Mutating a minibinder against Exosporium protein C

The target is Exosporium protein C from Cohnella xylanilytica.

Target sequence: MPVVLNYNATVVTPTVNGTSIPIPLAPGGVGVAAVVVNVPNSNQRFVEIKATVGLQGTSGIGGVLFVLFRDGVEIYRFRQDLLNGFNQYALVTLQAVDGNATVGPHTYTLGAQIQTPSSLVAAAVGPIDISATVIG

Starting binder: SNTWYELIKVASFVKKQIVEKNGPADEAVQRFINASTRAQNARDLLEILQDYAEPEMEEGDDDEDFEEIVDEIEELLEEAIEEEEEEDN

Predicted complex (target, then binder):
């Protein structure tokens, strides 16, 4: 029977428009949220990462590329398009499973960039949170 | 082309060191995590670290290990700053 071995979470803001983190065009990028969790020594080690990011596109259209990193190594990549041209809100949720974390502390970071070429102007405005649950 | 990814890597290491020393639940640690996550370059990250570390070093009476950790991180960040400034020119 698998059990929770450890848990940590970061809540940047729990509400829409609680913050405004401009998302740069590629090749730039920004970290939206991060969480540090310790992975105990266990025969089976899985980390479930969950995140929520509220986006706002204020002008233009394009796609926001999200990248989940473990300690700077990309483990997941996904995309949210904003195609309305004006004041579009989108709520993005991520669930990822990491079976490759070594014993010890790990930083999980969710980063974002706008894919080029693009006219999109967008920001992460909330809600924003990220959690890591170690299961083994 | 790898500048953003390298910044994520360095910031990830810094966050682990701070959390290991001071715990993840501390309010100042959480502010550091959020600020350092949004850093746009190594110089920003260094300034965020220095702002965090200055009060902590003045309050502790057994801060030698913390000072050593901060010094090691500062050296790593100064190296990254040199690389960034070379690329900008």
């Amino acid at each position: 029977m698998p059990v929770v071995l450890n848990y940590n979470a970061t809540v940047v803001t729990p509400t829409v428009n609680g913050t405004s983190i401009p998302i740069p065009l590629a090749p730039g990028g920004v970290g939206v949220a991060a969480v540090v969790v310790n992975v105990p020594n266990s025969n089976q080690r899985f980390v479930e990462i969950k995140a929520t990011v509220g986006l706002q596109g204020t002008s233009g259209i394009g796609g926001v590329l999200f990248v989940l990193f473990r300690d700077g190594v990309e483990i997941y990549r996904f995309r949210q398009d904003l195609l309305n041209g004006f004041n579009q809100y989108a709520l993005v949720t991520l669930q990822a499973v990491d079976g490759n974390a070594t014993v010890g502390p790990h930083t999980y970071t969710l980063g974002a960039q706008i894919q080029t070429p693009s006219s999109l102007v967008a920001a992460a405005v909330g809600p924003i949170d990220i959690s890591a649950t170690v299961i083994g | 082309s790898n500048t953003w990814y390298e910044l994520i890597k360095v910031a990830s290491f810094v966050k682990k060191q701070i959390v290991e020393k001071n715990g993840p639940a501390d309010e100042a640690v959480q502010r550091f995590i959020n600020a350092s996550t949004r850093a746009q370059n190594a110089r920003d990250l260094l300034e965020i670290l220095q702002d965090y570390a200055e009060p902590e070093m003045e309050e502790g009476d057994d801060d030698e290990d913390f000072e050593e950790i901060v010094d090691e991180i500062e050296e790593l960040l100064e190296e990254a700053i040199e690389e960034e400034e070379e690329e900008d020119n």

All structures and binding effects here are model predictions, and experiments might show otherwise.

The first variant makes I8L, N34Y and T37I in the binder. Ile8 rests on the target's Phe69 and Thr109, Asn34 grazes its Thr10 and Val12, and Thr37 lies along its Gly31 to Ala34 strand, hydrogen bonding to Gly31 backbone to backbone. Computed binding goes down sharply, so the starting design remains the incumbent. Tyr34 bonds to target Thr10, while Leu8 loses target Thr109 and Ile37 trades target Val32 for it. Extra bulk on the second helix may unsettle the fit.

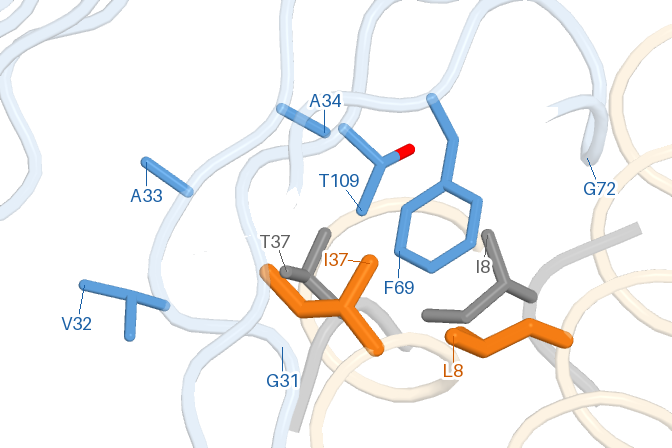
T37I and I8L near target Gly31 to Ala34, Phe69 and Thr109, with old side chains gray, new ones orange and target residues blue. Only one of the repeated predictions is pictured each time, with dashes for its possible hydrogen bonds; the discussion ignores those that don't recur across predictions.

Next come Y5N, K16L, Q30L and N34S. Tyr5 packs against target Phe69 and hydrogen bonds to Glu74 and Arg77. Lys16 forms a salt bridge with target Asp71 and touches Pro105 and His106, while Gln30 and Asn34 only skim the surface. The variant ranks lower. Leu16 adds target Val36 and Thr107 but loses the salt bridge, and Asn5, probably too short, makes neither of tyrosine's hydrogen bonds.

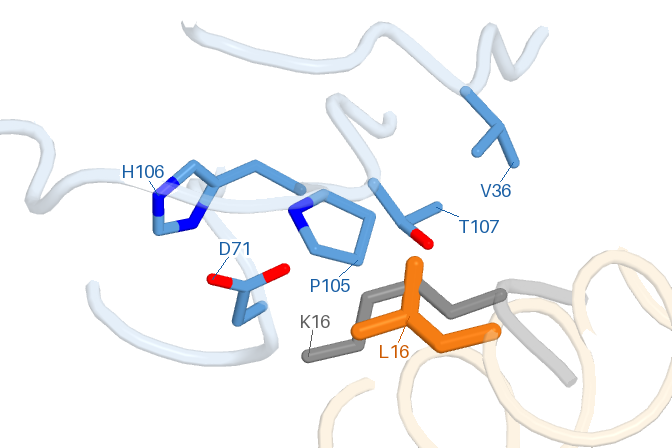
K16L beside target Val36, Asp71 and Pro105 to Thr107.

Another variant combines S12D, K15E, P24R and R38P. Ser12 sits against target Asp71 and Thr107, with a backbone hydrogen bond to the latter. Lys15 touches target Ala34 and Thr107, Pro24 meets Asn8, and Arg38 meets Ile21. The set is predicted to be strongly deleterious, and no reliable complex emerges. An aspartate beside target Asp71 could be repelled, and proline could disrupt the second helix.

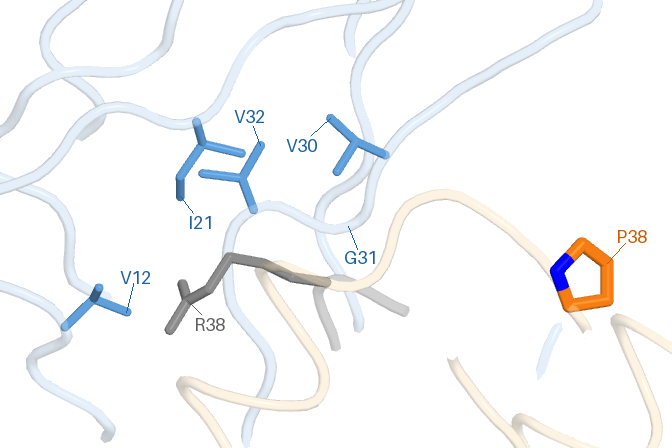
R38P, overlaid on the incumbent's pose, near target Ile21 and Val30 to Val32.

P24M, Q30L and R38H alter the residues facing target Asn8, Thr10 and Ile21, respectively. The predicted effect is neutral, and the incumbent stays. Met24 and His38 keep the old partners, and His38 adds a hydrogen bond to the backbone of target Val32. These positions seem tolerant.

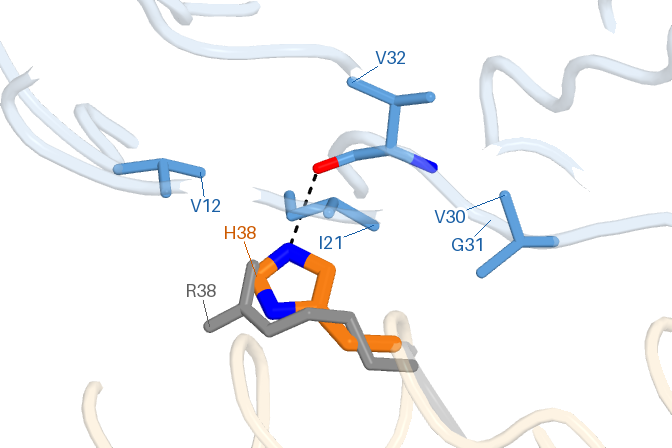
R38H near target Ile21 and Val32.

W4S, K16H and T37Y follow. Trp4 spreads across target Gly28 to Val30, Phe69 and Gly111 to Gln113; Lys16 pairs with target Asp71, and Thr37 lines the Gly31 strand. The variant ranks far lower, with no dependable placement. Glycines leave exposed backbone that a flat ring covers well and serine cannot, and tyrosine may be too large at 37.

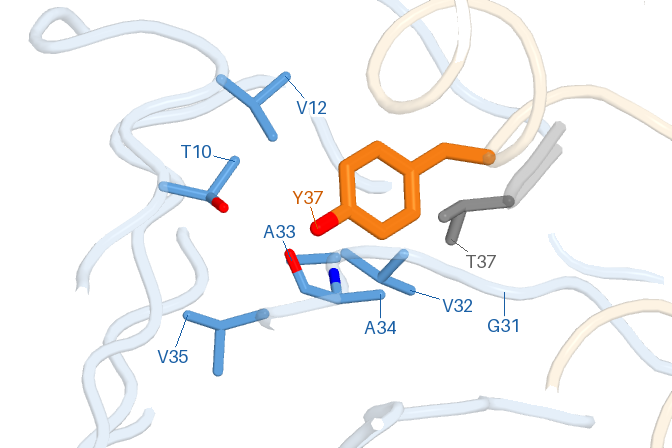
T37Y, overlaid on the incumbent's pose, along target Gly31 to Val35.

I8L returns with V19I, E20Y and N34R. Ile8 contacts target Phe69 and Thr109, Val19 contacts target Val36, and Glu20 and Asn34 are peripheral. Computed binding is essentially unchanged, so nothing is kept. Leu8 again loses target Thr109, while Ile19 gains target Pro105. Since leucine is tolerated here, the first variant's drop more likely involves N34Y or T37I.

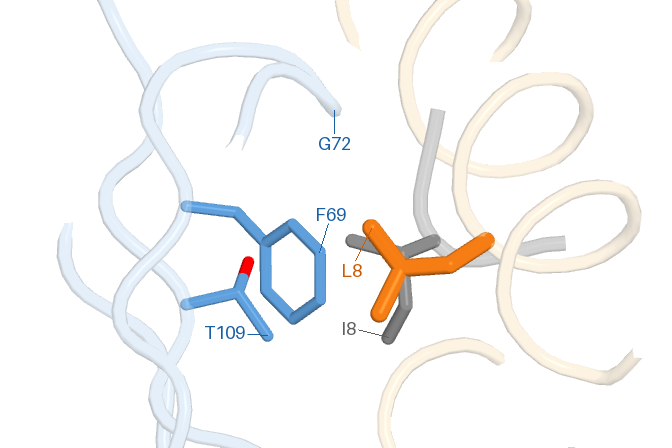
I8L beside target Phe69, Gly72 and Thr109.

The next mutations are S12R, K16I and Q40S. Ser12 and Lys16 both meet target Asp71, and Gln40 brushes target Pro24, Gly29 and Val30. Together they are predicted to diminish binding greatly. Arg12 still touches target Asp71 and Thr107, but the backbone hydrogen bonds from binder positions 12 and 37 disappear, as does the salt bridge from 16. A long side chain at 12 may hold the helices off the sheet.

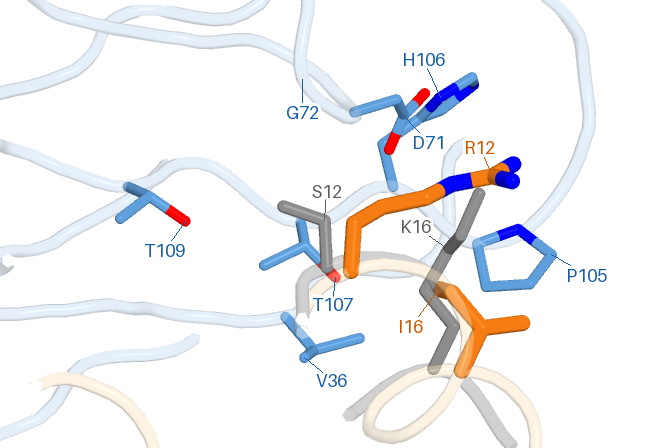
K16I and S12R near target Asp71 and Pro105 to Thr107.

Y5K, I33Y and Q40G replace the tyrosine that bonds to target Glu74 and Arg77, the isoleucine on target Ala34, and the lightly engaged glutamine. Computed binding falls steeply, and the docking is uncertain. Lysine cannot reproduce the ring's packing on target Phe69, and Tyr33 may crowd the strand.

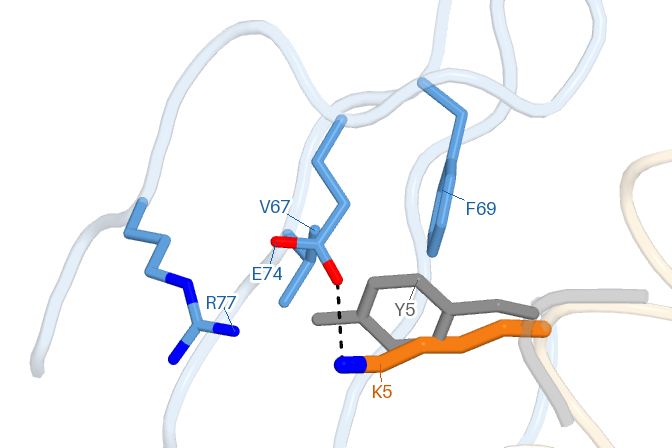
Y5K near target Phe69, Glu74 and Arg77.

Y5R comes with K15R, K16F and E20A. Beforehand, Tyr5 rests on target Phe69, Lys15 on Ala34 and Thr107, Lys16 pairs with Asp71, and Glu20 grazes Pro105. This variant ranks much lower. Arg5 forms a salt bridge with target Glu74 and Arg15 bonds to target Thr109, but Arg5 leaves Phe69 and Phe16 retains only Pro105. The new polar contacts apparently do not repay what is lost.

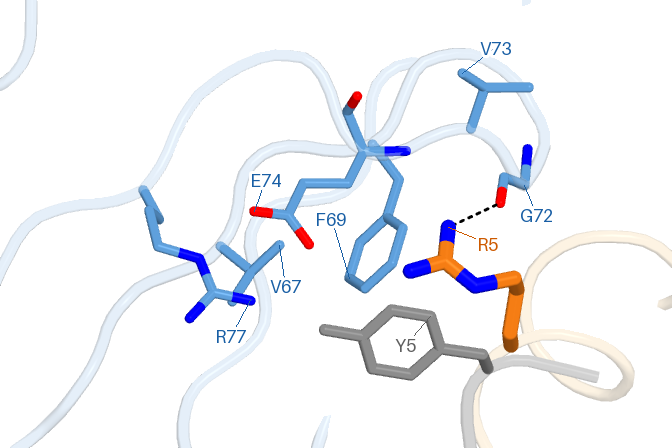
Y5R near target Phe69, Glu74 and Arg77.

I8V, S12Y and I33Y change residues lying on target Phe69, Thr107 and Ala34, respectively. They are predicted to be highly deleterious, leaving no trustworthy binding mode. Either tyrosine could be too bulky for a spot so near the sheet.

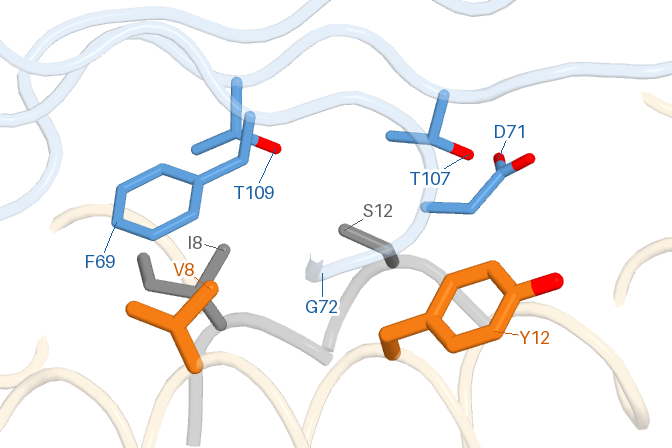
S12Y and I8V near target Phe69, Asp71, Thr107 and Thr109.

W4Q, K9N, S12T and T37Y are tried together. Trp4 covers the target's glycine-rich patch, Lys9 grazes target Asp71 and Gly72, Ser12 meets Thr107, and Thr37 bonds to Gly31. Computed binding goes far down, without a credible complex. As before, removal of the ring at 4 coincides with tyrosine at 37, so their effects cannot be separated.

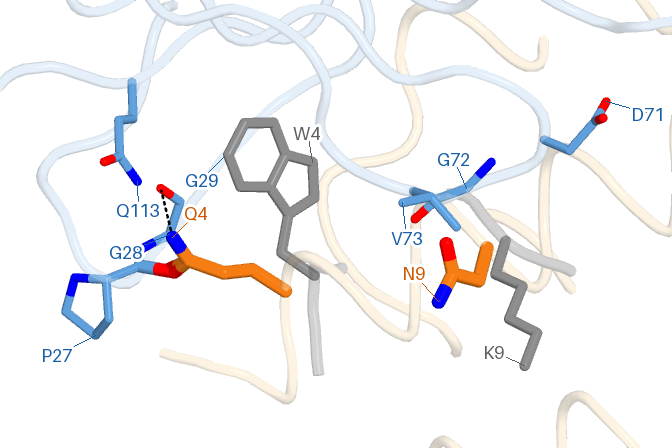
W4Q and K9N near target Gly28, Gly29, Asp71, Gly72 and Gln113.

S12A, K16T and P24A shrink the serine on target Asp71 and Thr107, the lysine paired with Asp71, and the proline on target Asn8. The variant ranks higher and becomes the incumbent. Ala12 keeps serine's contacts, Thr16 gives up the salt bridge but hydrogen bonds to target Thr107, and Ala24 hardly reaches Asn8. Binder Lys9 and Asn34 now pack against target Gly72 and Val12. Smaller residues may let the first helix settle better, though no mutation is tested alone.

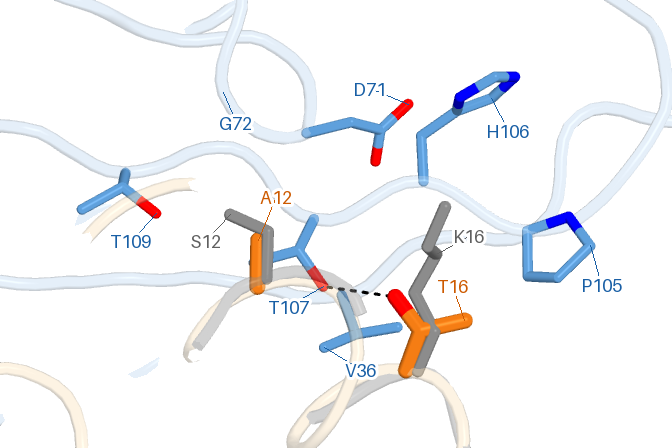
K16T and S12A near target Asp71, Pro105 and Thr107.

On this new background come W4F, E6K and R38A. Trp4 covers the patch around target Gly29, Glu6 has no stable partner, and Arg38 touches target Ile21. The variant ranks level with the incumbent and is set aside. Phe4 loses target Phe69, Ala112 and Gln113 but still covers Gly28 to Val30 and Gly111, and Ala38 still meets target Ile21. A smaller ring seems sufficient.

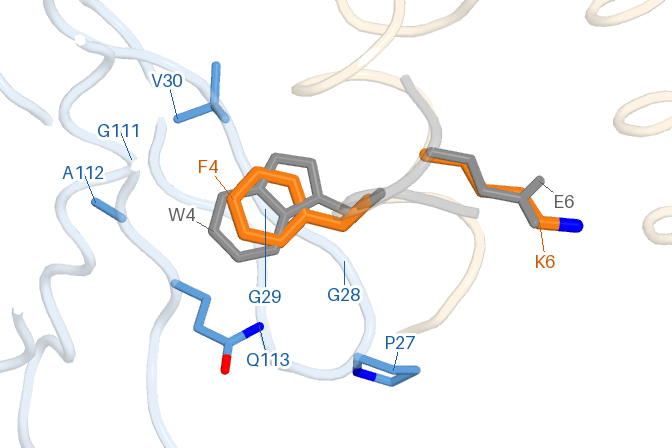
W4F and E6K near target Gly28 to Val30 and Gly111 to Gln113.

V14A, Q40T, P55A and E83A follow. Of the original residues, only Gln40 engages the target, hydrogen bonding to the backbone of Gly29. The set is predicted to boost binding, and all of it is carried forward. Thr40 packs against target Val30 instead, and binder Asn34 loses target Val12. The contacts do not clearly explain the gain; alanine in place of valine and proline may stabilize the binder's helices.

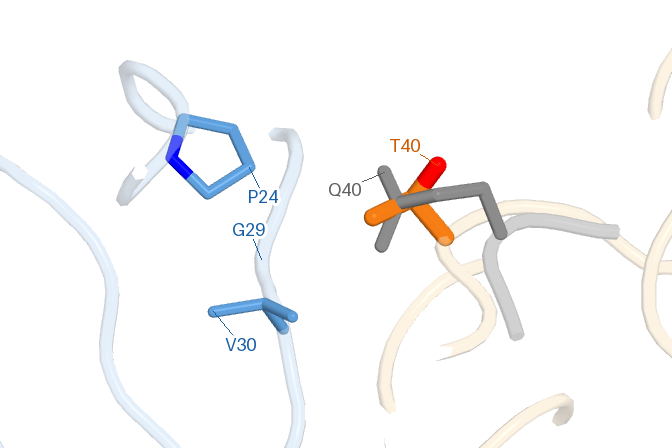
Q40T beside target Pro24, Gly29 and Val30.

W4F reappears with A12G, K15Q and T37V. Trp4 lies over the target's glycines, Ala12 touches target Asp71 and Thr107, Lys15 touches Ala34 and Thr107, and Thr37 follows the Gly31 strand. Computed binding goes down. Gly12 keeps only its backbone hydrogen bond, Gln15 loses target Ala34, and Val37 preserves threonine's contacts. Phe4 again loses target Ala112 and Gln113, but it was tolerated earlier, so lost packing at 12 and 15, or glycine's weak helix propensity, seems likelier to matter.

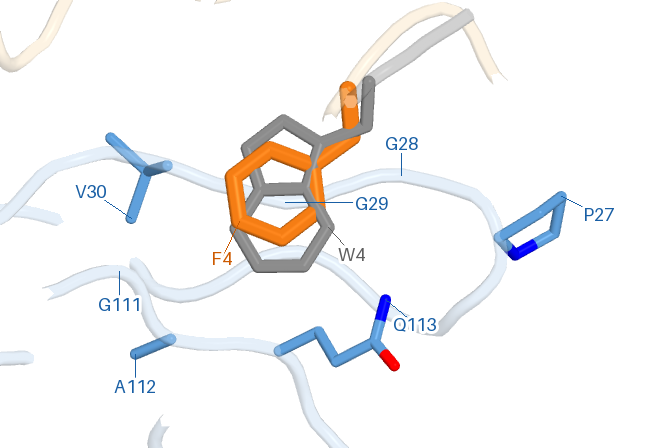
W4F near target Gly28 to Val30 and Gly111 to Gln113.

V19A, D63S and E87A change the valine on target Val36 and two acidic residues off the interface. The effect is predicted to be neutral, and the incumbent holds. Ala19 still reaches target Val36, suggesting that size matters little there, although binder Trp4 loses target Phe69.

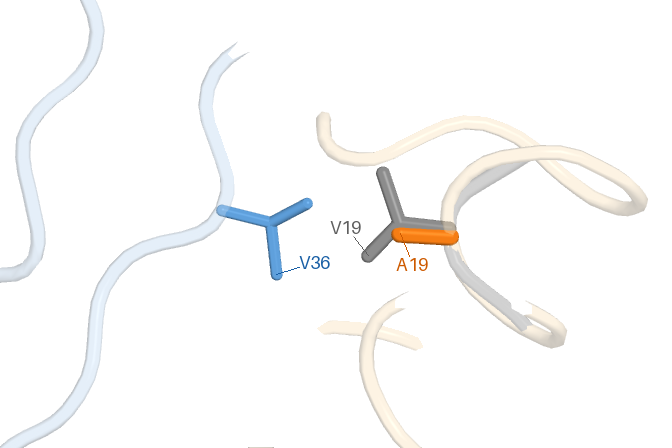
V19A beside target Val36.

The best design overall carries S12A, V14A, K16T, P24A, Q40T, P55A and E83A. It ranks higher than the start, with a confidently predicted interface.

Final binder: SNTWYELIKVAAFAKTQIVEKNGAADEAVQRFINASTRATNARDLLEILQDYAEAEMEEGDDDEDFEEIVDEIEELLEEAIEAEEEEDN

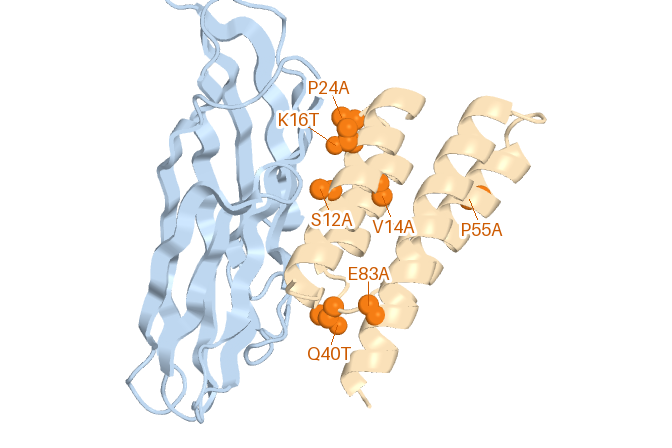
The final complex, with the target pale blue, the binder pale orange and side chains that differ from the start as orange spheres.

The predictions favor two helices lying close against this target's sheet, though the grouped mutations make each preference an inference. Binder position 4 wants an aromatic ring over target Gly28 to Val30 and Gly111. Position 5 favors tyrosine, which both packs on target Phe69 and bonds to Glu74 and Arg77, and position 8 takes isoleucine or leucine against Phe69. Around target Thr107, the favored binder residues are alanine at 12, lysine at 15 and threonine at 16, with no need for a salt bridge to target Asp71. On the second helix, Ile33 and Thr37 suit the target's Gly31 to Ala34 strand, and Thr40 in the following loop meets target Val30. Binder positions 19, 24 and 38 are more forgiving. The predictions argue against losing the rings at 4 or 5, placing glycine or anything larger than serine at 12, adding bulk at 33 or 37, and putting proline at 38.